Side-chain changes at the interface of a nanobody and a Paenibacillus DUF2313 protein

A phenylalanine, set in a loop next to a proline, offers its aromatic ring to a binder of the DUF2313 domain-containing protein from Paenibacillus. The binder examined here is a nanobody (VHH) of 120 residues. All structures and changes in binding are computed predictions, with no laboratory measurement behind them.

Target sequence: MSRKVTVPQLYALQLERIAANGLAADDIVAMLRRGSEAELAEKIDPEVKWDRLLGFAKDNWQAVETAVREGYRFPFITIGGIKNLLAIKFGKREGTDYRFQGDRIEELSLSSAEYNLLRSMIPLYWRFFSGDVVEQAERIRISIALQPQEELAVIVE

Starting nanobody sequence: EVQLVESGGGLVQPGGSLTLSCAASGSTSGIIGMAWYRQAPGKKRELVAEIAVDGGTNYMDSVKGRFTISRDNAKNSVYLQMNSLRAEDTAVYYCAALSAISQDPEFEHWGQGTLVTVSS

In silico complex, binder last:
């Protein structure tokens, strides 16, 4: 049973900001290898403190290169991290594409491909479920909430 | 509302071993991940190891094979077994925890730290 590499949510979301600029994997890997904060600020986003991702990449190069080329999953992610992932990677915005209820996401519309990718990245202690809305062709409408504590214990062990 | 208390730090010779412990108390039911960070003098705080509620682990490359993170759900505790210690491992080690409902992607609960000194 092969599992995708894991990347902590802070660094994974910074990788997603780079990827959102439409760069090919080889170009992303080369940019991270060069390790220039100035280059990332200029070409990607001047508001991000790139030294954190670059430090992580220096110490964890194989995981980072694998994540860029082959994908990754989150070892854990918060509800805020999921909102950021939806915005940065999937282009889904609160109020427009889903409702946020403090501890859950509701009425999130996804294609099948988006659903499969998102599910593969998000740990199982986040439950994905339908909220009584019948799926229209090729669209999946879901909610995301934390598993109940009883079921969380079963999943962990 | 989550409190984290580290223990187990001390002075150890190169090649020696230590076990760090972190006990979590308070509102712990929503904790989805715990981690050890360290900060050496003059350096930035860095992630050493992390463990998710599903048992998944991640380690910085320089400690792989030497350090092991583990969790005891019954005691709400996380441990860092440190073997084959080197002078470069000298740092203050911090326990951190992350709540599922946090709006921030960073760890939000931190202990006070425990000092590990590796010296002959």
């Amino acid at each position: 049973m092969s599992r995708k590499v894991t990347v902590p949510q802070l660094y994974a979301l910074q990788l997603e900001r780079i990827a959102a600029n439409g760069l090919a994997a080889d170009d992303i890997v080369a940019m991270l290898r060069r390790g220039s904060e100035a280059e990332l600020a200029e070409k990607i986003d001047p508001e991000v403190k790139w030294d954190r991702l670059l430090g992580f990449a220096k110490d964890n190069w194989q995981a980072v290169e694998t994540a860029v080329r082959e994908g990754y999953r989150f070892p854990f992610i918060t509800i805020g991290g999921i909102k950021n992932l939806l915005a940065i990677k999937f282009g889904k915005r609160e109020g427009t594409d889903y409702r946020f209820q403090g501890d859950r996401i509701e009425e999130l519309s996804l294609s099948s491909a988006e659903y499969n990718l998102l599910r593969s990245m998000i740990p199982l202690y986040w439950r994905f479920f339908s909220g009584d809305v019948v799926e229209q062709a090729e669209r999946i409408r879901i909610s995301i909430a934390l598993q109940p504590q009883e079921e969380l214990a079963v999943i962990v062990e | 509302e989550v409190q984290l208390v580290e223990s187990g730090g001390g002075l150890v010779q190169p090649g020696g071993s230590l076990t760090l412990s972190c006990a979590a108390s308070g509102s712990t039911s929503g904790i989805i991940g715990m981690a050890w960070y360290r900060q050496a003098p003059g350096k930035k705080r860095e992630l050493v190891a992390e463990i998710a509620v599903d048992g998944g682990t991640n380690y910085m490359d320089s400690v792989k094979g030497r350090f092991t993170i583990s969790r005891d759900n019954a005691k709400n505790s996380v441990y860092l077994q440190m073997n084959s210690l080197r002078a470069e491992d000298t740092a203050v080690y911090y326990c951190a925890a992350l709540s599922a409902i946090s709006q921030d992607p960073e760890f939000e609960h931190w202990g006070q730290g425990t000092l590990v000194t590796v010296s002959s």

Numbering runs sequentially along each chain and follows no antibody scheme. In the starting model that phenylalanine, target F76, is met by all three of the nanobody's binding loops, through I32 of CDR1, E50 and A52 of CDR2, and L98 and F107 of CDR3. CDR3 also forms main-chain hydrogen bonds with target I79 and G80. Each step is compared with the reference, the best design up to that point, which is initially the starting nanobody. Residues belong to the binder unless marked as the target's.

Step 1. If G33I in CDR1 and A100Y in CDR3 were made together, binding would probably be compromised. Isoleucine rests against target F76, which glycine only grazes, and tyrosine adds target D103 to the contacts of position 100. However, A52 leaves target F76, E50 leaves target P8, and D61 loses its main-chain hydrogen bond to target D59. The added bulk may displace neighbouring contacts, though neither change can be blamed alone. Both are dropped.

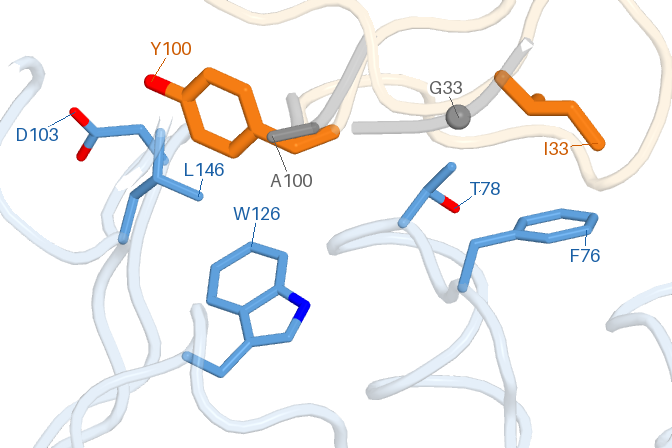
G33I and A100Y near target F76, T78, D103, W126 and L146, with old side chains in gray, new ones in orange and target residues in blue. The close-ups each come from a single predicted structure, whose polar contacts are dashed; the text counts only contacts that most of the models share.

Step 2. With A100I in place, predicted binding is weaker than for the reference. Like alanine, isoleucine lies against target W126 and L146 and bonds through its backbone to target I79. It gains no partner, while E50 parts from target P8 and D61 from target D59. Alanine appears to fill the available space already, and it stays.

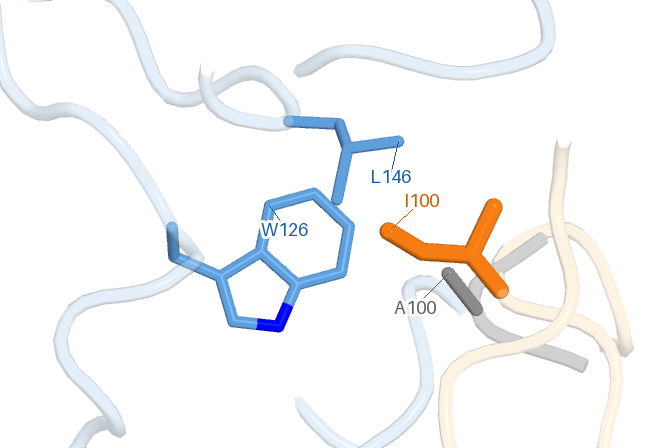
A100I beside target W126 and L146.

Step 3. The N58G variant, changed in CDR2, is expected to associate about as readily as the reference. Asparagine only brushes target T6, P8 and F56, and glycine makes no lasting contact. The amide presumably contributes little in this design, and the reference is unchanged.

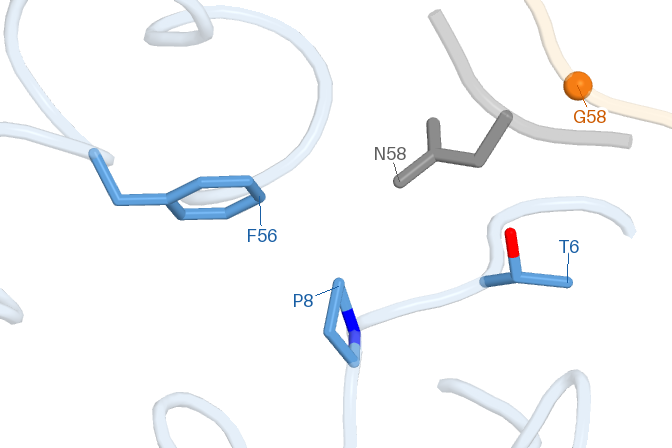
N58G with target T6, P8 and F56.

Step 4. If L98H were made in CDR3, binding would probably be much the same. Histidine lies against target F76 and T78 just as leucine does, suggesting that a more polar side chain of similar size can cover this surface. Leucine is retained.

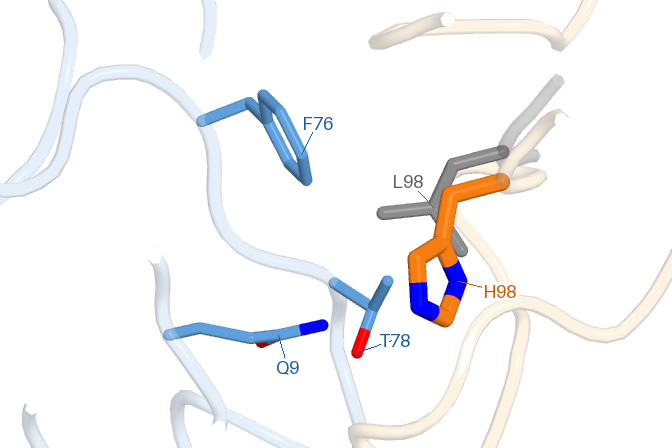
L98H with target Q9, F76 and T78.

Step 5. With I32Y in place in CDR1, predicted binding is far stronger than for the reference. Tyrosine keeps the contacts with target F76 and Y125, exchanges target I77 and T78 for L146 and Q149, and hydrogen bonds to the backbone of target Q147 and Q149. The main chain at S29 and I31 also bonds to target Q149. A long aromatic side chain with a polar tip plausibly ties CDR1 to a stretch beyond the reach of isoleucine. This variant becomes the reference.

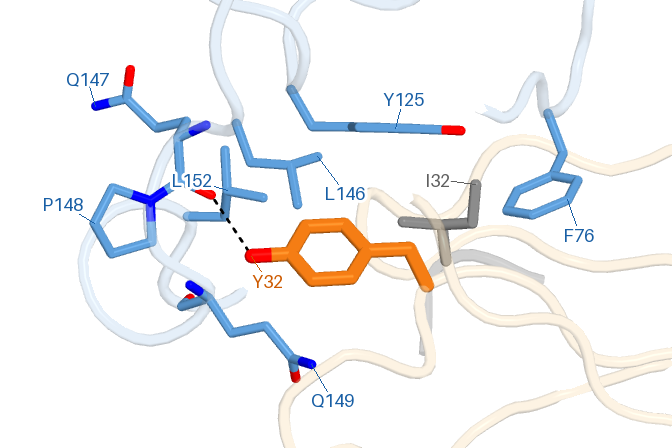
I32Y among target F76, Y125, L146, Q147, P148, Q149 and L152.

Step 6. The G33V variant is predicted to associate far less readily than the reference. Valine presses on target F76 where glycine hardly reaches it, but Y32 loses its own contact with that ring. E50 gains target F76 while leaving target P75, and N58 leaves target P8. A branched side chain here seems to crowd its neighbours, a reading consistent with step 1. Glycine stays.

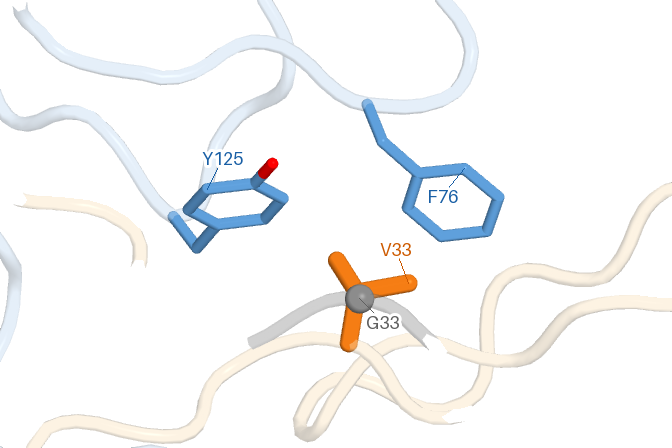
G33V beside target F76 and Y125.

Step 7. If I101Y and P105F were both made in CDR3, binding would probably be improved. Tyrosine keeps isoleucine's contact with target D103 and adds target L146. Proline meets only target Q9 and L10, whereas phenylalanine also reaches target L13, G80, G81 and N84, although a backbone hydrogen bond to target Q9 is lost. Burial of the ring against these helices is a plausible source of the gain, but this step does not separate the two changes. Both are carried forward.

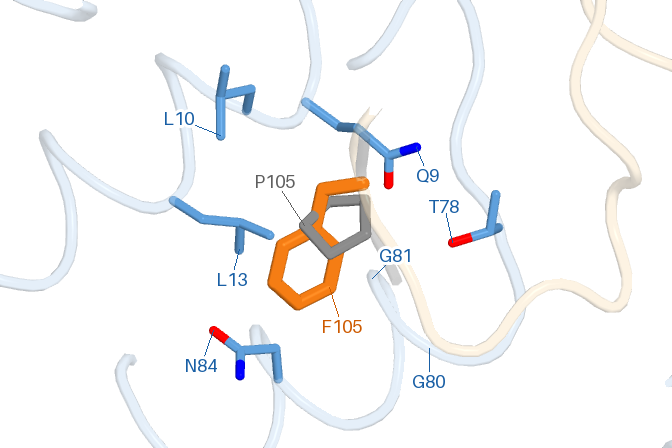
P105F among target Q9, L10, L13, T78, G80, G81 and N84.

Step 8. With S102D in place in CDR3, modelled binding is far weaker than for the reference. Aspartate preserves serine's packing against target T78 and its backbone hydrogen bonds to target T78 and G80. Elsewhere A52 slips off target F76, but the contacts hardly explain so large a loss. One possibility is the cost of removing water from a charged group in a close-fitting site. Serine is retained.

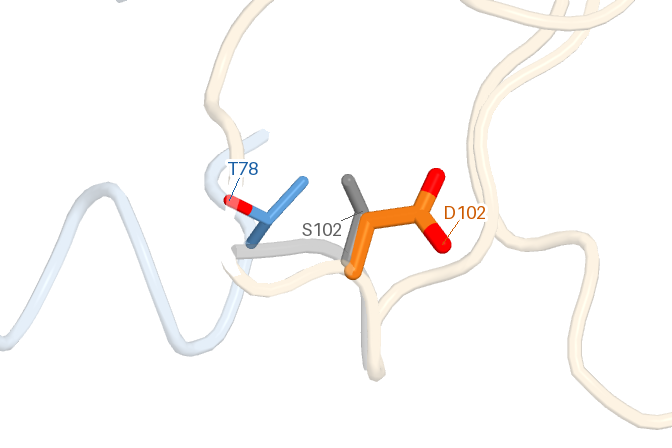
S102D beside target T78.

Step 9. The variant carrying Y32I and G33A is expected to associate about as readily as the reference. Isoleucine gives up tyrosine's hydrogen bonds and lies against target I77, T78 and Y125, while A33, E50 and F107 settle against target F76. The tie is surprising after step 5. Alanine may compensate, or the altered CDR3 may lessen the need for tyrosine, and the paired changes leave this open. The reference keeps Y32 and G33.

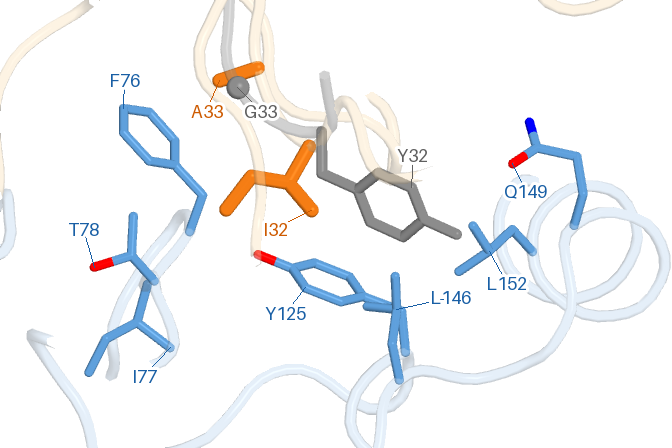
Y32I and G33A with target F76, I77, T78, Y125, L146, Q149 and L152.

Step 10. If N58F were made in CDR2, binding would probably be strengthened. Asparagine by now hydrogen bonds to target T6 and touches target P8 and P75. Phenylalanine forfeits that bond, keeps both prolines and adds target F56, while the backbone at T28 and S29 gains bonds to target Q149. Two prolines and a phenyl ring form a nonpolar patch that likely suits an aromatic side chain better than an amide. The change enters the reference.

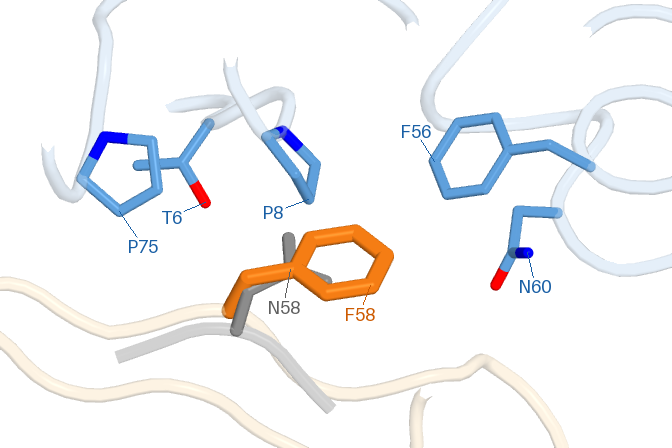
N58F among target T6, P8, F56, N60 and P75.

Step 11. With G56S in place in CDR2, predicted binding is about the same as for the reference. Serine firms up glycine's faint contact with target P75 and hydrogen bonds to target R73, while L47 leaves target P8. The new bond may merely replace one with water. The change is not kept.

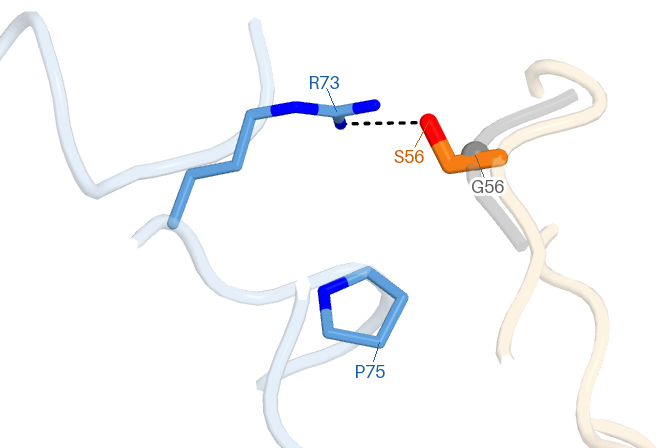
G56S beside target R73 and P75.

Step 12. The G55F variant, also in CDR2, is predicted to associate about as readily as the reference. Neither glycine nor phenylalanine holds a stable contact with the target, so the ring apparently finds no surface to bury itself against. Glycine remains.

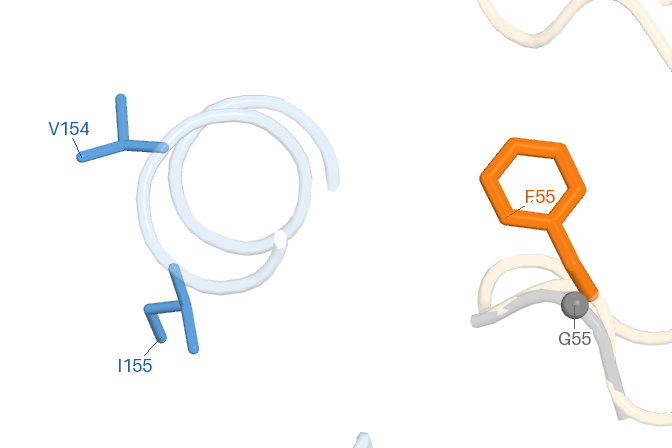
G55F with target V154 and I155.

Step 13. If G30P were made in CDR1, binding would probably be little affected. Either residue only skims target Q149. With proline, T28 and S29 lose their backbone bonds to target Q149, and Y32 its bond to target Q147, which suggests that these particular bonds are dispensable. The reference stands.

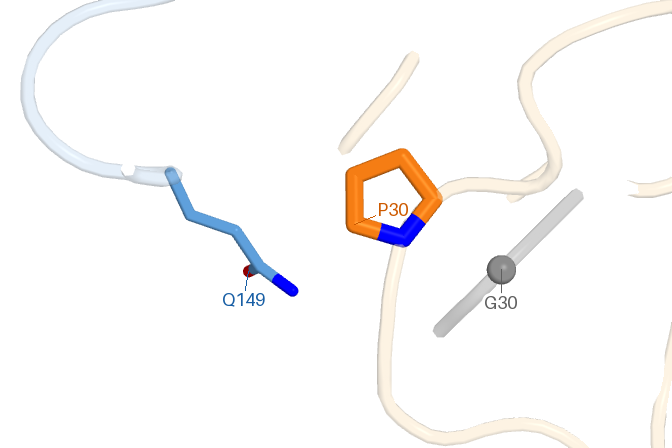
G30P near target Q149, with the old binder laid onto the new pose.

Step 14. With Y101A in place, computed binding is about equal to that of the reference. Tyrosine's hydrogen bond to target D103 and its packing against target D103 and L146 disappear, leaving alanine in glancing contact with target I79. That this costs so little points to F105 as the likelier source of the gain in step 7. Y101 is nevertheless retained.

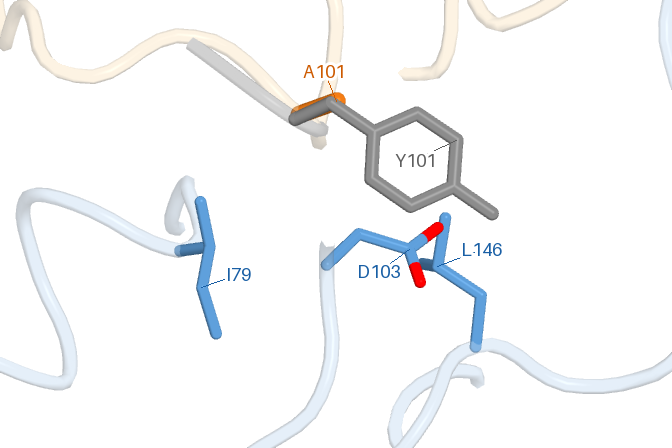
Y101A with target I79, D103 and L146.

Step 15. The Q103E variant, changed in CDR3, is expected to associate about as readily as the reference. A hydrogen bond to target K83 becomes a salt bridge, and A100 loses touch with target W126. The attraction between the charges may be offset by the cost of desolvating them. Glutamine stays.

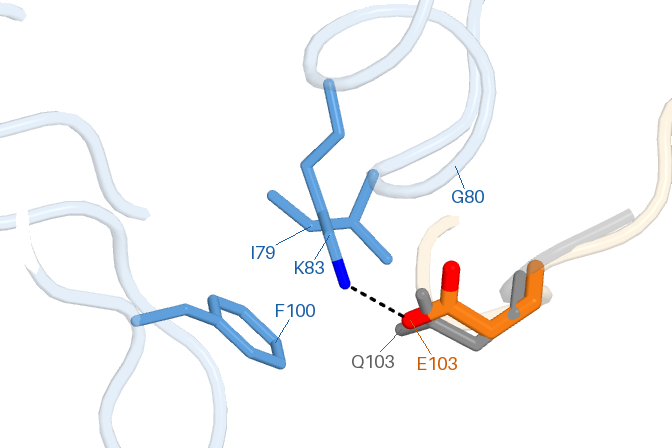
Q103E with target I79, G80, K83 and F100.

Step 16. If S29A in CDR1 and Y101R in CDR3 were made together, binding would probably be essentially unchanged. Position 29 bonds to target Q149 through its backbone, which alanine supplies equally well. Arginine keeps the packing against target D103 and L146 and turns the hydrogen bond with that aspartate into a salt bridge. Again a new charge pair brings no evident benefit, and neither change is adopted.

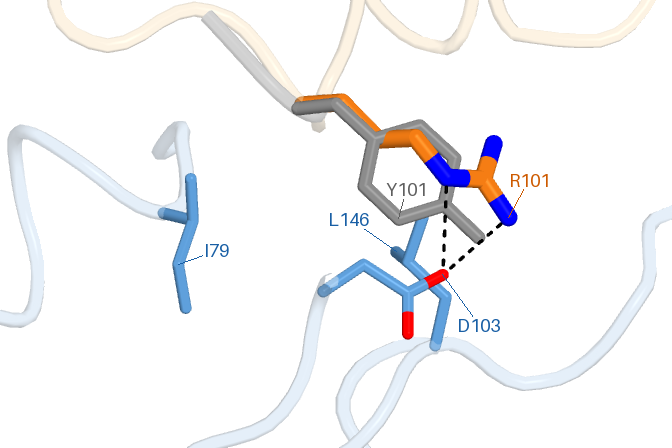
Y101R with target I79, D103 and L146.

Step 17. With F107V in place in CDR3, predicted binding roughly matches that of the reference. Phenylalanine is by now only at the fringe of target F76, and valine has no persistent contact. The position appears peripheral, although a few contacts loosen elsewhere, including that of Y32 with target F76. The reference is kept.

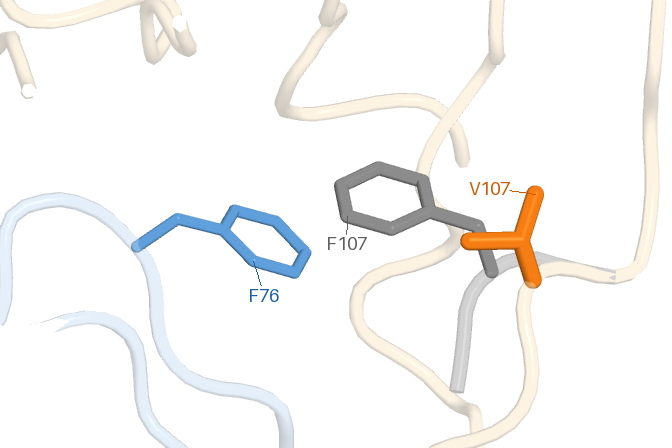
F107V near target F76.

The best design overall is the reference established in step 10. It carries I32Y, N58F, I101Y and P105F, and is predicted to bind far better than the starting nanobody.

Final nanobody sequence: EVQLVESGGGLVQPGGSLTLSCAASGSTSGIYGMAWYRQAPGKKRELVAEIAVDGGTFYMDSVKGRFTISRDNAKNSVYLQMNSLRAEDTAVYYCAALSAYSQDFEFEHWGQGTLVTVSS

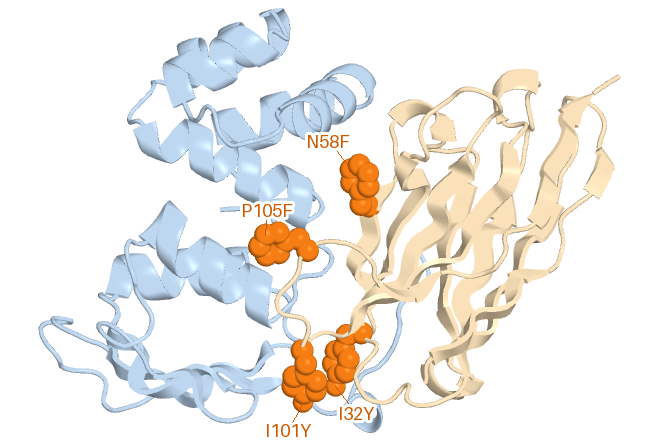
The whole final complex, with the target in pale blue, the binder in pale orange and the side chains that differ from the start as orange spheres.

The predictions favor a binder that surrounds target F76 and extends aromatic side chains to the surfaces around it. At position 32 they favor tyrosine, which spans target F76, Y125, L146 and Q149 and bonds to the target backbone, although isoleucine paired with A33 does about as well in a later design. At position 58 they favor phenylalanine, against target P8, F56 and P75. Phenylalanine also appears preferred at 105, against the helices bearing target L10, L13 and N84, though that change is never tested alone.

Where CDR3 pairs its backbone with target I79 and G80, the predictions favor small, uncharged residues, namely alanine at 100 and serine at 102. Position 33, beside target F76, is likewise best kept small. They disfavor branched side chains at 33, bulk at 100 and aspartate at 102. Positions 29, 30, 55, 56, 98, 101, 103 and 107 tolerate the replacements tried, and salt bridges to target K83 or D103 bring no clear advantage. Predicted binding benefits most when a ring meets a largely nonpolar surface with room to receive it, while the closely fitted positions stay small.